Antibody variants against the YcgL domain protein PMI1171

The target was PMI1171, a YcgL domain-containing protein from Proteus mirabilis. The binding site combined a charged loop with a largely hydrophobic stretch of strand.

The target sequence: MKMICAIYRSTKRDQTYLYIEKKDDFSRIPEELLQSFGEPQFAMLLDLAQRQRLANADIEKVKQALTDQGFYLQVPPPVESMLNAYLDELKNSEKTE

The starting antibody Fv: VH: EVQLVQSGAEVKKPGASVKVSCKASGYTFTKYYMHWVRQAPGQGLEWIGYIYPKTGGTTYRRKFQGRVTMTADTSTSTVYMELSSLRSEDTAVYYCARVRDGLIGFGYWGQGTLVTVSS VL: DVQVTQSPSSLSASVGDRVTITCRSSQSSSESDADEFFSWYLHKPGKAPQLLIYENDDRASGVPDRFSGSGSGTDFTLTISSLQPEDFATYYCQQDYSPPYTFGQGTKVEIK

Co-folded model of the target and the binder:
Amino acid sequence: MKMICAIYRSTKRDQTYLYIEKKDDFSRIPEELLQSFGEPQFAMLLDLAQRQRLANADIEKVKQALTDQGFYLQVPPPVESMLNAYLDELKNSEKTE
Amino acid sequence: EVQLVQSGAEVKKPGASVKVSCKASGYTFTKYYMHWVRQAPGQGLEWIGYIYPKTGGTTYRRKFQGRVTMTADTSTSTVYMELSSLRSEDTAVYYCARVRDGLIGFGYWGQGTLVTVSS
Amino acid sequence: DVQVTQSPSSLSASVGDRVTITCRSSQSSSESDADEFFSWYLHKPGKAPQLLIYENDDRASGVPDRFSGSGSGTDFTLTISSLQPEDFATYYCQQDYSPPYTFGQGTKVEIK
Repeated sequence: MKMICAIYRSTKRDQTYLYIEKKDDFSRIPEELLQSFGEPQFAMLLDLAQRQRLANADIEKVKQALTDQGFYLQVPPPVESMLNAYLDELKNSEKTE
Repeated sequence: EVQLVQSGAEVKKPGASVKVSCKASGYTFTKYYMHWVRQAPGQGLEWIGYIYPKTGGTTYRRKFQGRVTMTADTSTSTVYMELSSLRSEDTAVYYCARVRDGLIGFGYWGQGTLVTVSS
Repeated sequence: DVQVTQSPSSLSASVGDRVTITCRSSQSSSESDADEFFSWYLHKPGKAPQLLIYENDDRASGVPDRFSGSGSGTDFTLTISSLQPEDFATYYCQQDYSPPYTFGQGTKVEIK
């Protein structure tokens, strides 16, 4: 069984990649994440079912994130998770409304 | 249902520009890339580039760089492709295209727009 | 740029024949770990192209079982197991793993 993902490079943030389930389809990506990520630049397609490991990410975490939410945000090491900072910003934004 | 409806046929002289529209319906316009493909008479299909409507970001095939401009109007769910400095070899049917749900590959196509460049 | 060579450029066959069309790409990729994917299209004059096969070997919805895709790496094949009269068309492969998303030159299939 195939498990294909499309990987996009951030135009705003160095060494930052977005993995999505379906090439060209950003419908499952939060609007605020897309705004902070910038214009996605297509990098590659991978079949995760054919792999045991990824060079710069935990493949099992990637598979789980794609299944659970439809995307995985890869940040550069050793930088703290950009997703956590983004999610904190979203929580603060919702509280001020 | 996803539909892509293009503007009508155009006749142009060499050196002019042409702007073809593609109006999308049946899906969230800003969440999908739109591609453009052409076919000249007696020739095969040729990929031109794409636009991401949310940002207006584009990627063009190298041979069209400097002559093609793609734009999107999110208020009308319409993408445009403008090709300038037209030559006779730009005579072709131009298509907009989008991936089909869950597929790598263009499953949705506009009906095509014939652009004829003649002196 | 990834180049795609498709063969044959044309063929004639009878209804019921098995038809095979091949497609080869250059091995150009900007990422060393990237996988390679091809799509196949049917194109008739005056109509938009129709997606037949995506992701190397998956049939698009509504496409008859007689169409199948196979191959790996840079060599890919479309097979029509039993040619039907409505299969007269031009067929295109496309590499869709690395921009520019290059199409093959096309194969015109004519029914005797």

Residues are numbered sequentially along each chain, not by an antibody scheme. The heavy chain met the target loop around D24 and F26, while the light chain covered the strand around L45 and reached K2 and R51. Every structure and outcome here is a computed prediction, untested by experiment. Each round edited the best design so far, called the reference, and was compared with it.

Round one made heavy-chain V99E, replacing a CDR-H3 valine that rested against target D24. The variant was predicted to bind far worse. No reliable binding pose emerged, plausibly because one carboxylate now faced another.

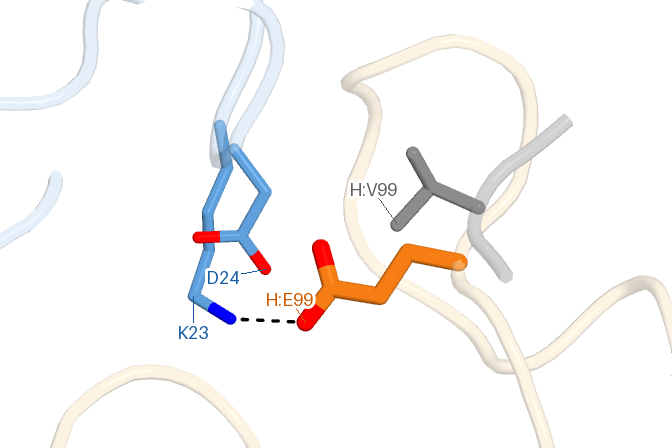
Heavy-chain V99E beside target K23 and D24, with the old side chain gray, the new one orange and target residues blue. Dashes in these pictures mark polar contacts in a single prediction; some don't hold up in repeat predictions, and the text doesn't count them.

Round two paired heavy-chain K31R and Y52I. The CDR-H1 lysine lay against target F26 and S27 and hydrogen-bonded to the loop's backbone, while the CDR-H2 tyrosine touched F26 and P40. Together the edits were expected to reduce affinity sharply. The complex became uncertain, and neither edit could be blamed alone.

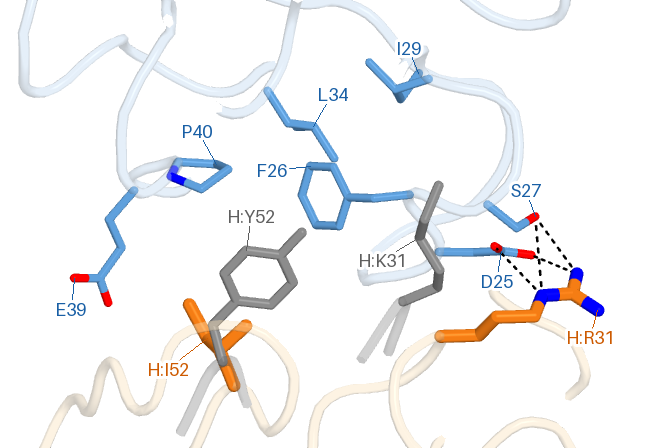
Heavy-chain K31R and Y52I near target F26, S27, I29 and P40.

Round three combined heavy-chain Y32I, at a tyrosine hydrogen-bonded to target D25, with light-chain D58N, at an aspartate salt-bridged to target K2. Predicted binding stayed about the same, and the reference was retained. Both polar links disappeared, but isoleucine still touched D25, and a new salt bridge from heavy-chain K31 to target E31 may have compensated.

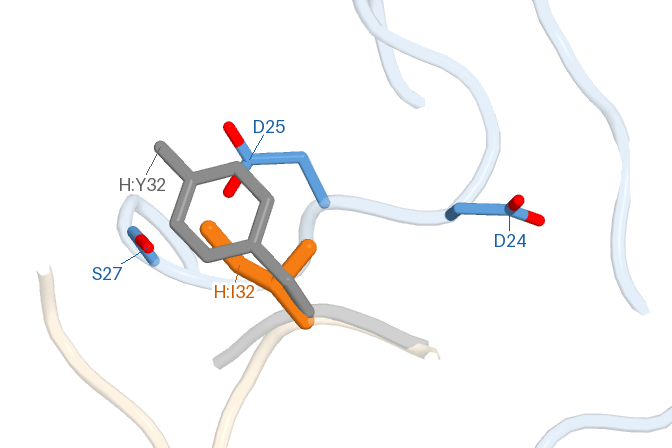
Heavy-chain Y32I beside target D24, D25 and S27.

In round four, light-chain D58Q altered that same partner of target K2, and light-chain Y97Q replaced a ring that grazed target F42 and L45. This pair was predicted to bind much worse. It had no dependable pose, and since losing the salt bridge had been tolerated before, the contacts left the cause unclear.

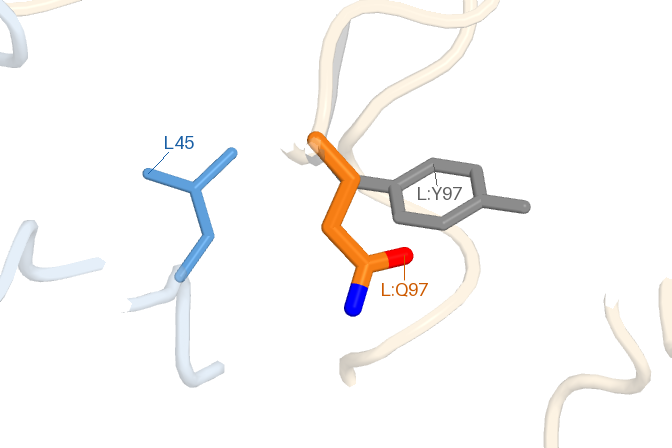
Light-chain Y97Q near target L45, overlaid on the earlier design's pose.

Round five joined heavy-chain V99E, next to target D24, with light-chain D35N. That CDR-L1 aspartate bonded to the backbone of target L45 and D47 and paired with R51. The combination was expected to reduce affinity greatly. It could not be placed reliably, but V99E alone had done as much, obscuring the asparagine's effect.

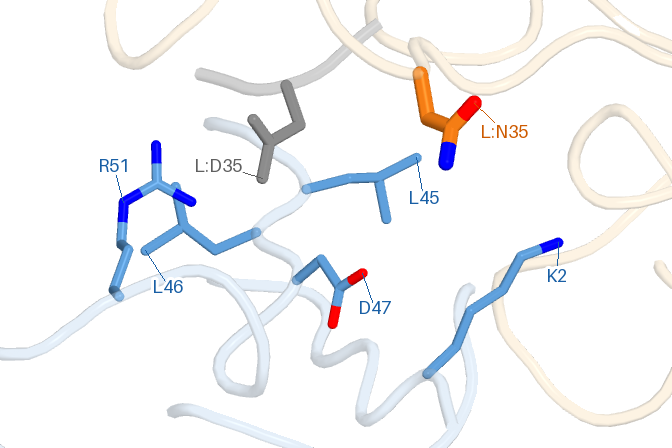
Light-chain D35N near target L45, D47 and R51, overlaid on the earlier pose.

Round six changed only that aspartate, through light-chain D35G. The result was predicted to bind far worse, with no trustworthy pose. Glycine offers no side chain to the target strand and may also have made the antibody loop too flexible.

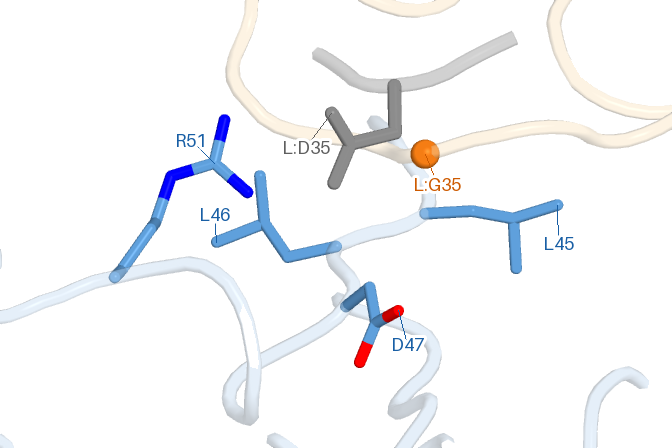
Light-chain D35G near target L45, D47 and R51, overlaid on the earlier pose.

Round seven made heavy-chain L103E, at a CDR-H3 leucine with no consistent target contact. The edit was expected to enhance affinity greatly, and the variant became the reference. The glutamate made no stable contact either, but light-chain E55 gained a salt bridge to target K22 and light-chain E31 left target M44. The benefit was perhaps indirect, through loop shape or overall charge.

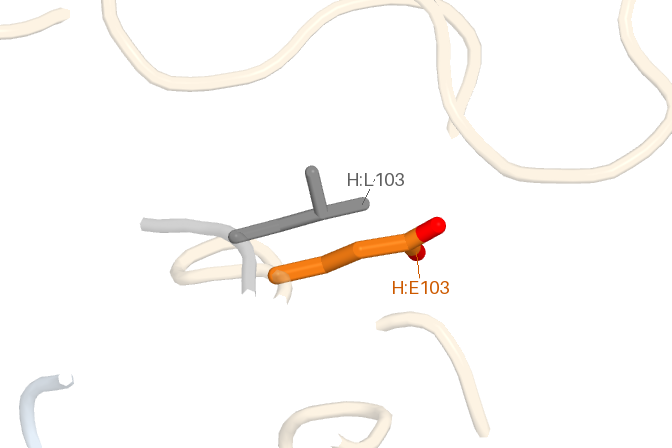
Heavy-chain L103E, with no target residue close enough to draw.

Round eight combined heavy-chain Y33N and light-chain P100S. The tyrosine touched target Y8, D24 and F26 and bonded to the backbone of D24 and P40; the proline had no lasting contact. The variant was predicted to bind better, and both edits were carried forward. Asparagine kept the backbone bond to D24 and added another hydrogen bond to it, while light-chain S98 replaced P99 against target F42. A small hydrogen-bond donor plausibly suited the aspartate, though either edit could have supplied the gain.

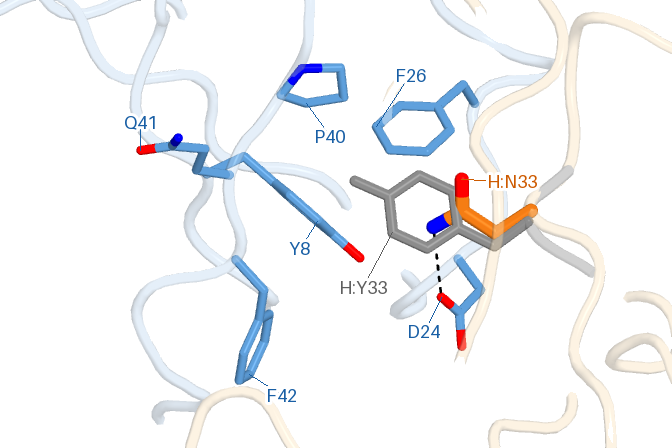
Heavy-chain Y33N among target Y8, D24, F26 and P40.

Round nine made heavy-chain G57N, at a CDR-H2 glycine that just brushed target E39. It was predicted to bind much worse. Asparagine settled against E39 while heavy-chain Y52 lost its contact there, suggesting that the added side chain crowded or reshaped the loop.

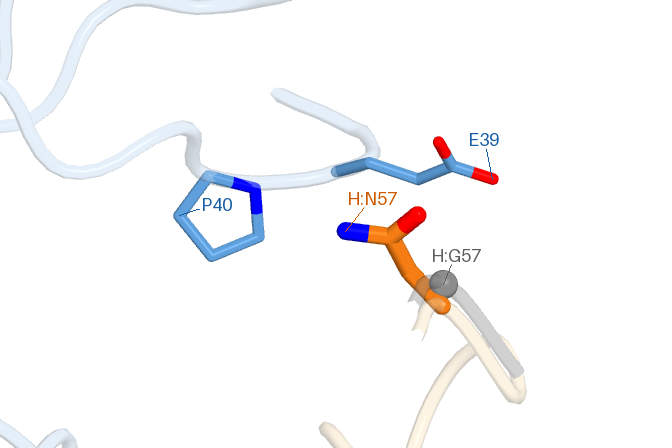
Heavy-chain G57N beside target E39 and P40.

Round ten applied heavy-chain V99E and light-chain D35N to the updated reference, where the valine still met target D24 and the aspartate held L45 through D47 and R51. A large reduction in affinity was again expected. The pose was unresolved, consistent with repulsion at D24.

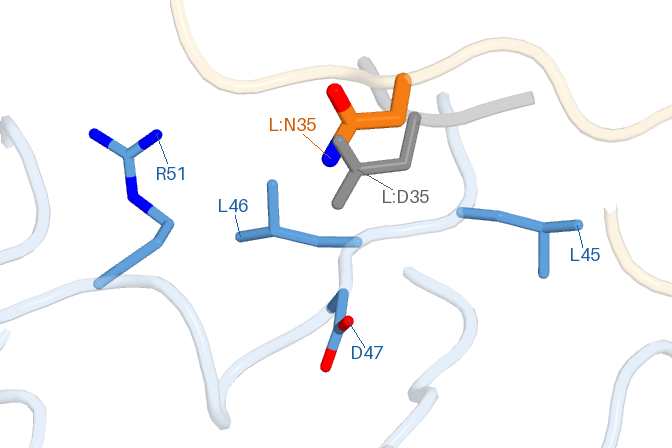
Light-chain D35N beside target L45, L46, D47 and R51.

Round eleven enlarged two rings: heavy-chain Y50W, where tyrosine skimmed target F42, and light-chain F37Y, where phenylalanine sat on target I4 and L45. The pair was predicted to bind worse. Tryptophan now pressed against target K23 and F42, and the new tyrosine kept both hydrophobic partners, so the contacts did not explain the decline.

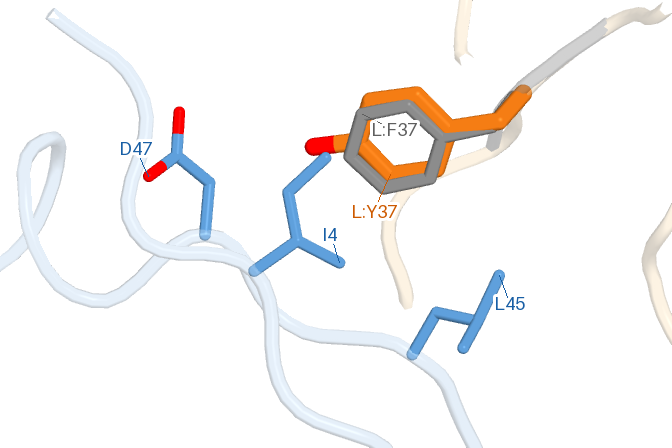
Light-chain F37Y near target I4, L45 and D47.

Round twelve made heavy-chain I104A, shortening a CDR-H3 residue that by then only grazed target I4, K22 and K23. This edit was expected to enhance affinity and joined the reference. Alanine retained just a faint contact with K22. Removing bulk that contributed little may have let the loop sit more comfortably.

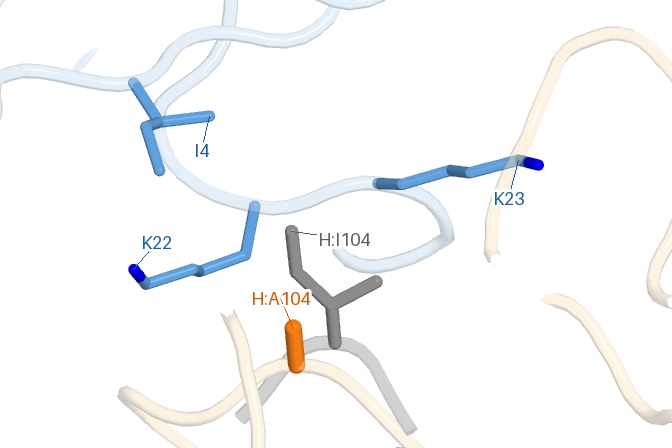
Heavy-chain I104A near target I4, K22 and K23.

Round thirteen coupled heavy-chain V99E, at the target D24 contact, with light-chain D96L, at an aspartate salt-bridged to target K23. The variant was predicted to bind far worse and lacked a credible pose. Leucine cannot pair with lysine, but V99E could have accounted for the loss by itself.

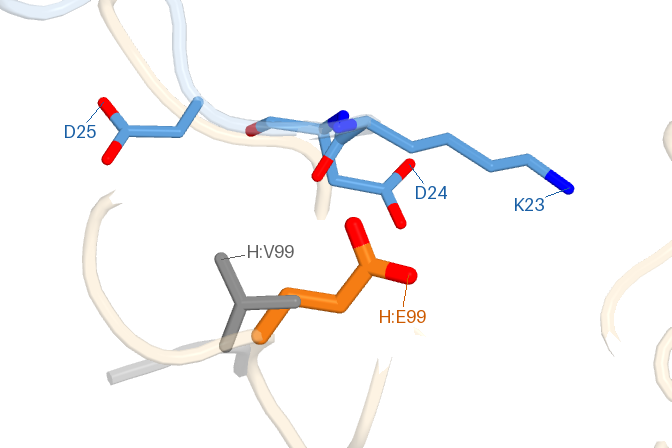
Heavy-chain V99E near target K23, D24 and D25, overlaid on the earlier pose.

Round fourteen made heavy-chain K31F. The lysine lay along target F26, S27 and L34 and bonded to the backbone of F26 and I29. The edit was expected to reduce affinity steeply. Phenylalanine kept only the F26 backbone bond and the S27 contact, and heavy-chain Y32 lost its hold on S27. Despite new contacts elsewhere, a rigid ring apparently could not replace lysine's flexible stem and hydrogen-bonding tip.

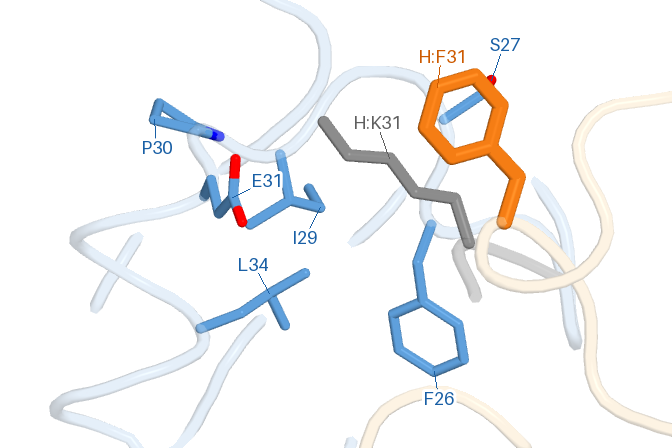
Heavy-chain K31F among target F26, S27, I29 and L34.

Round fifteen combined light-chain D35F and F37M, replacing the aspartate that held the target strand and R51, and the ring on target I4 and L45. Little change in affinity was expected, so the reference stayed. The new phenylalanine lost the polar bonds but lay against target L46 and D47, while methionine preserved the I4 and L45 contacts. Packing may have substituted for polar bonding, an option glycine lacked.

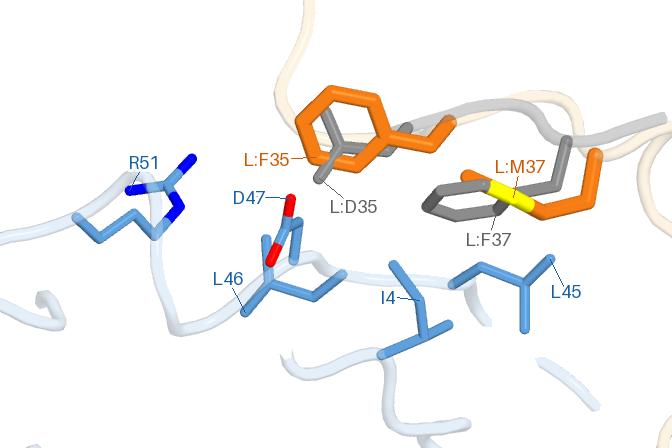
Light-chain D35F and F37M near target I4, L45, L46, D47 and R51.

Round sixteen made heavy-chain V99K, putting a positive charge where valine touched target D24. It was predicted to bind far worse. Lysine still touched D24 but formed no salt bridge. With both charges disfavored, the likelier problem was fitting any long, charged side chain into this spot, rather than repulsion alone.

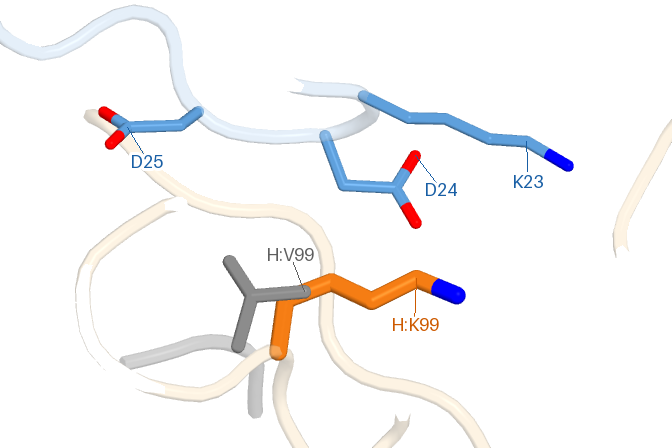
Heavy-chain V99K beside target K23, D24 and D25.

The best design came from round twelve and carried heavy-chain Y33N, L103E and I104A with light-chain P100S. It was predicted to bind far better than the start, with a confidently modelled interface.

Its sequence: VH: EVQLVQSGAEVKKPGASVKVSCKASGYTFTKYNMHWVRQAPGQGLEWIGYIYPKTGGTTYRRKFQGRVTMTADTSTSTVYMELSSLRSEDTAVYYCARVRDGEAGFGYWGQGTLVTVSS VL: DVQVTQSPSSLSASVGDRVTITCRSSQSSSESDADEFFSWYLHKPGKAPQLLIYENDDRASGVPDRFSGSGSGTDFTLTISSLQPEDFATYYCQQDYSPSYTFGQGTKVEIK

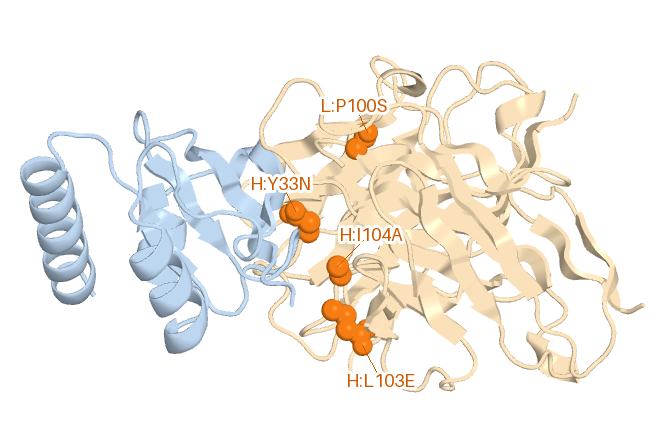
The whole final complex, with the target pale blue, the binder pale orange and side chains that differ from the start as orange spheres.

At the target loop, the predictions favored surrounding D24 with a compact hydrophobic residue, heavy-chain V99, and hydrogen-bond donors, heavy-chain N33 and H35. Heavy-chain K31 and Y52 supplied a flexible lysine and an aromatic ring against target F26. Away from firm contacts, the heavy chain did best with glycine at 57, glutamate at 103 and alanine at 104.

On the light chain, the favored design placed a hydrophobic residue at 37 over target I4 and L45, and acidic residues opposite target K2, K22, K23 and R51, though not every salt bridge seemed essential. Light-chain position 35 appeared to need a side chain that engaged the strand, by polar bonds or by packing. The predictions argued against glycine there and, on the heavy chain, against long charged residues at 99, phenylalanine at 31 and asparagine at 57.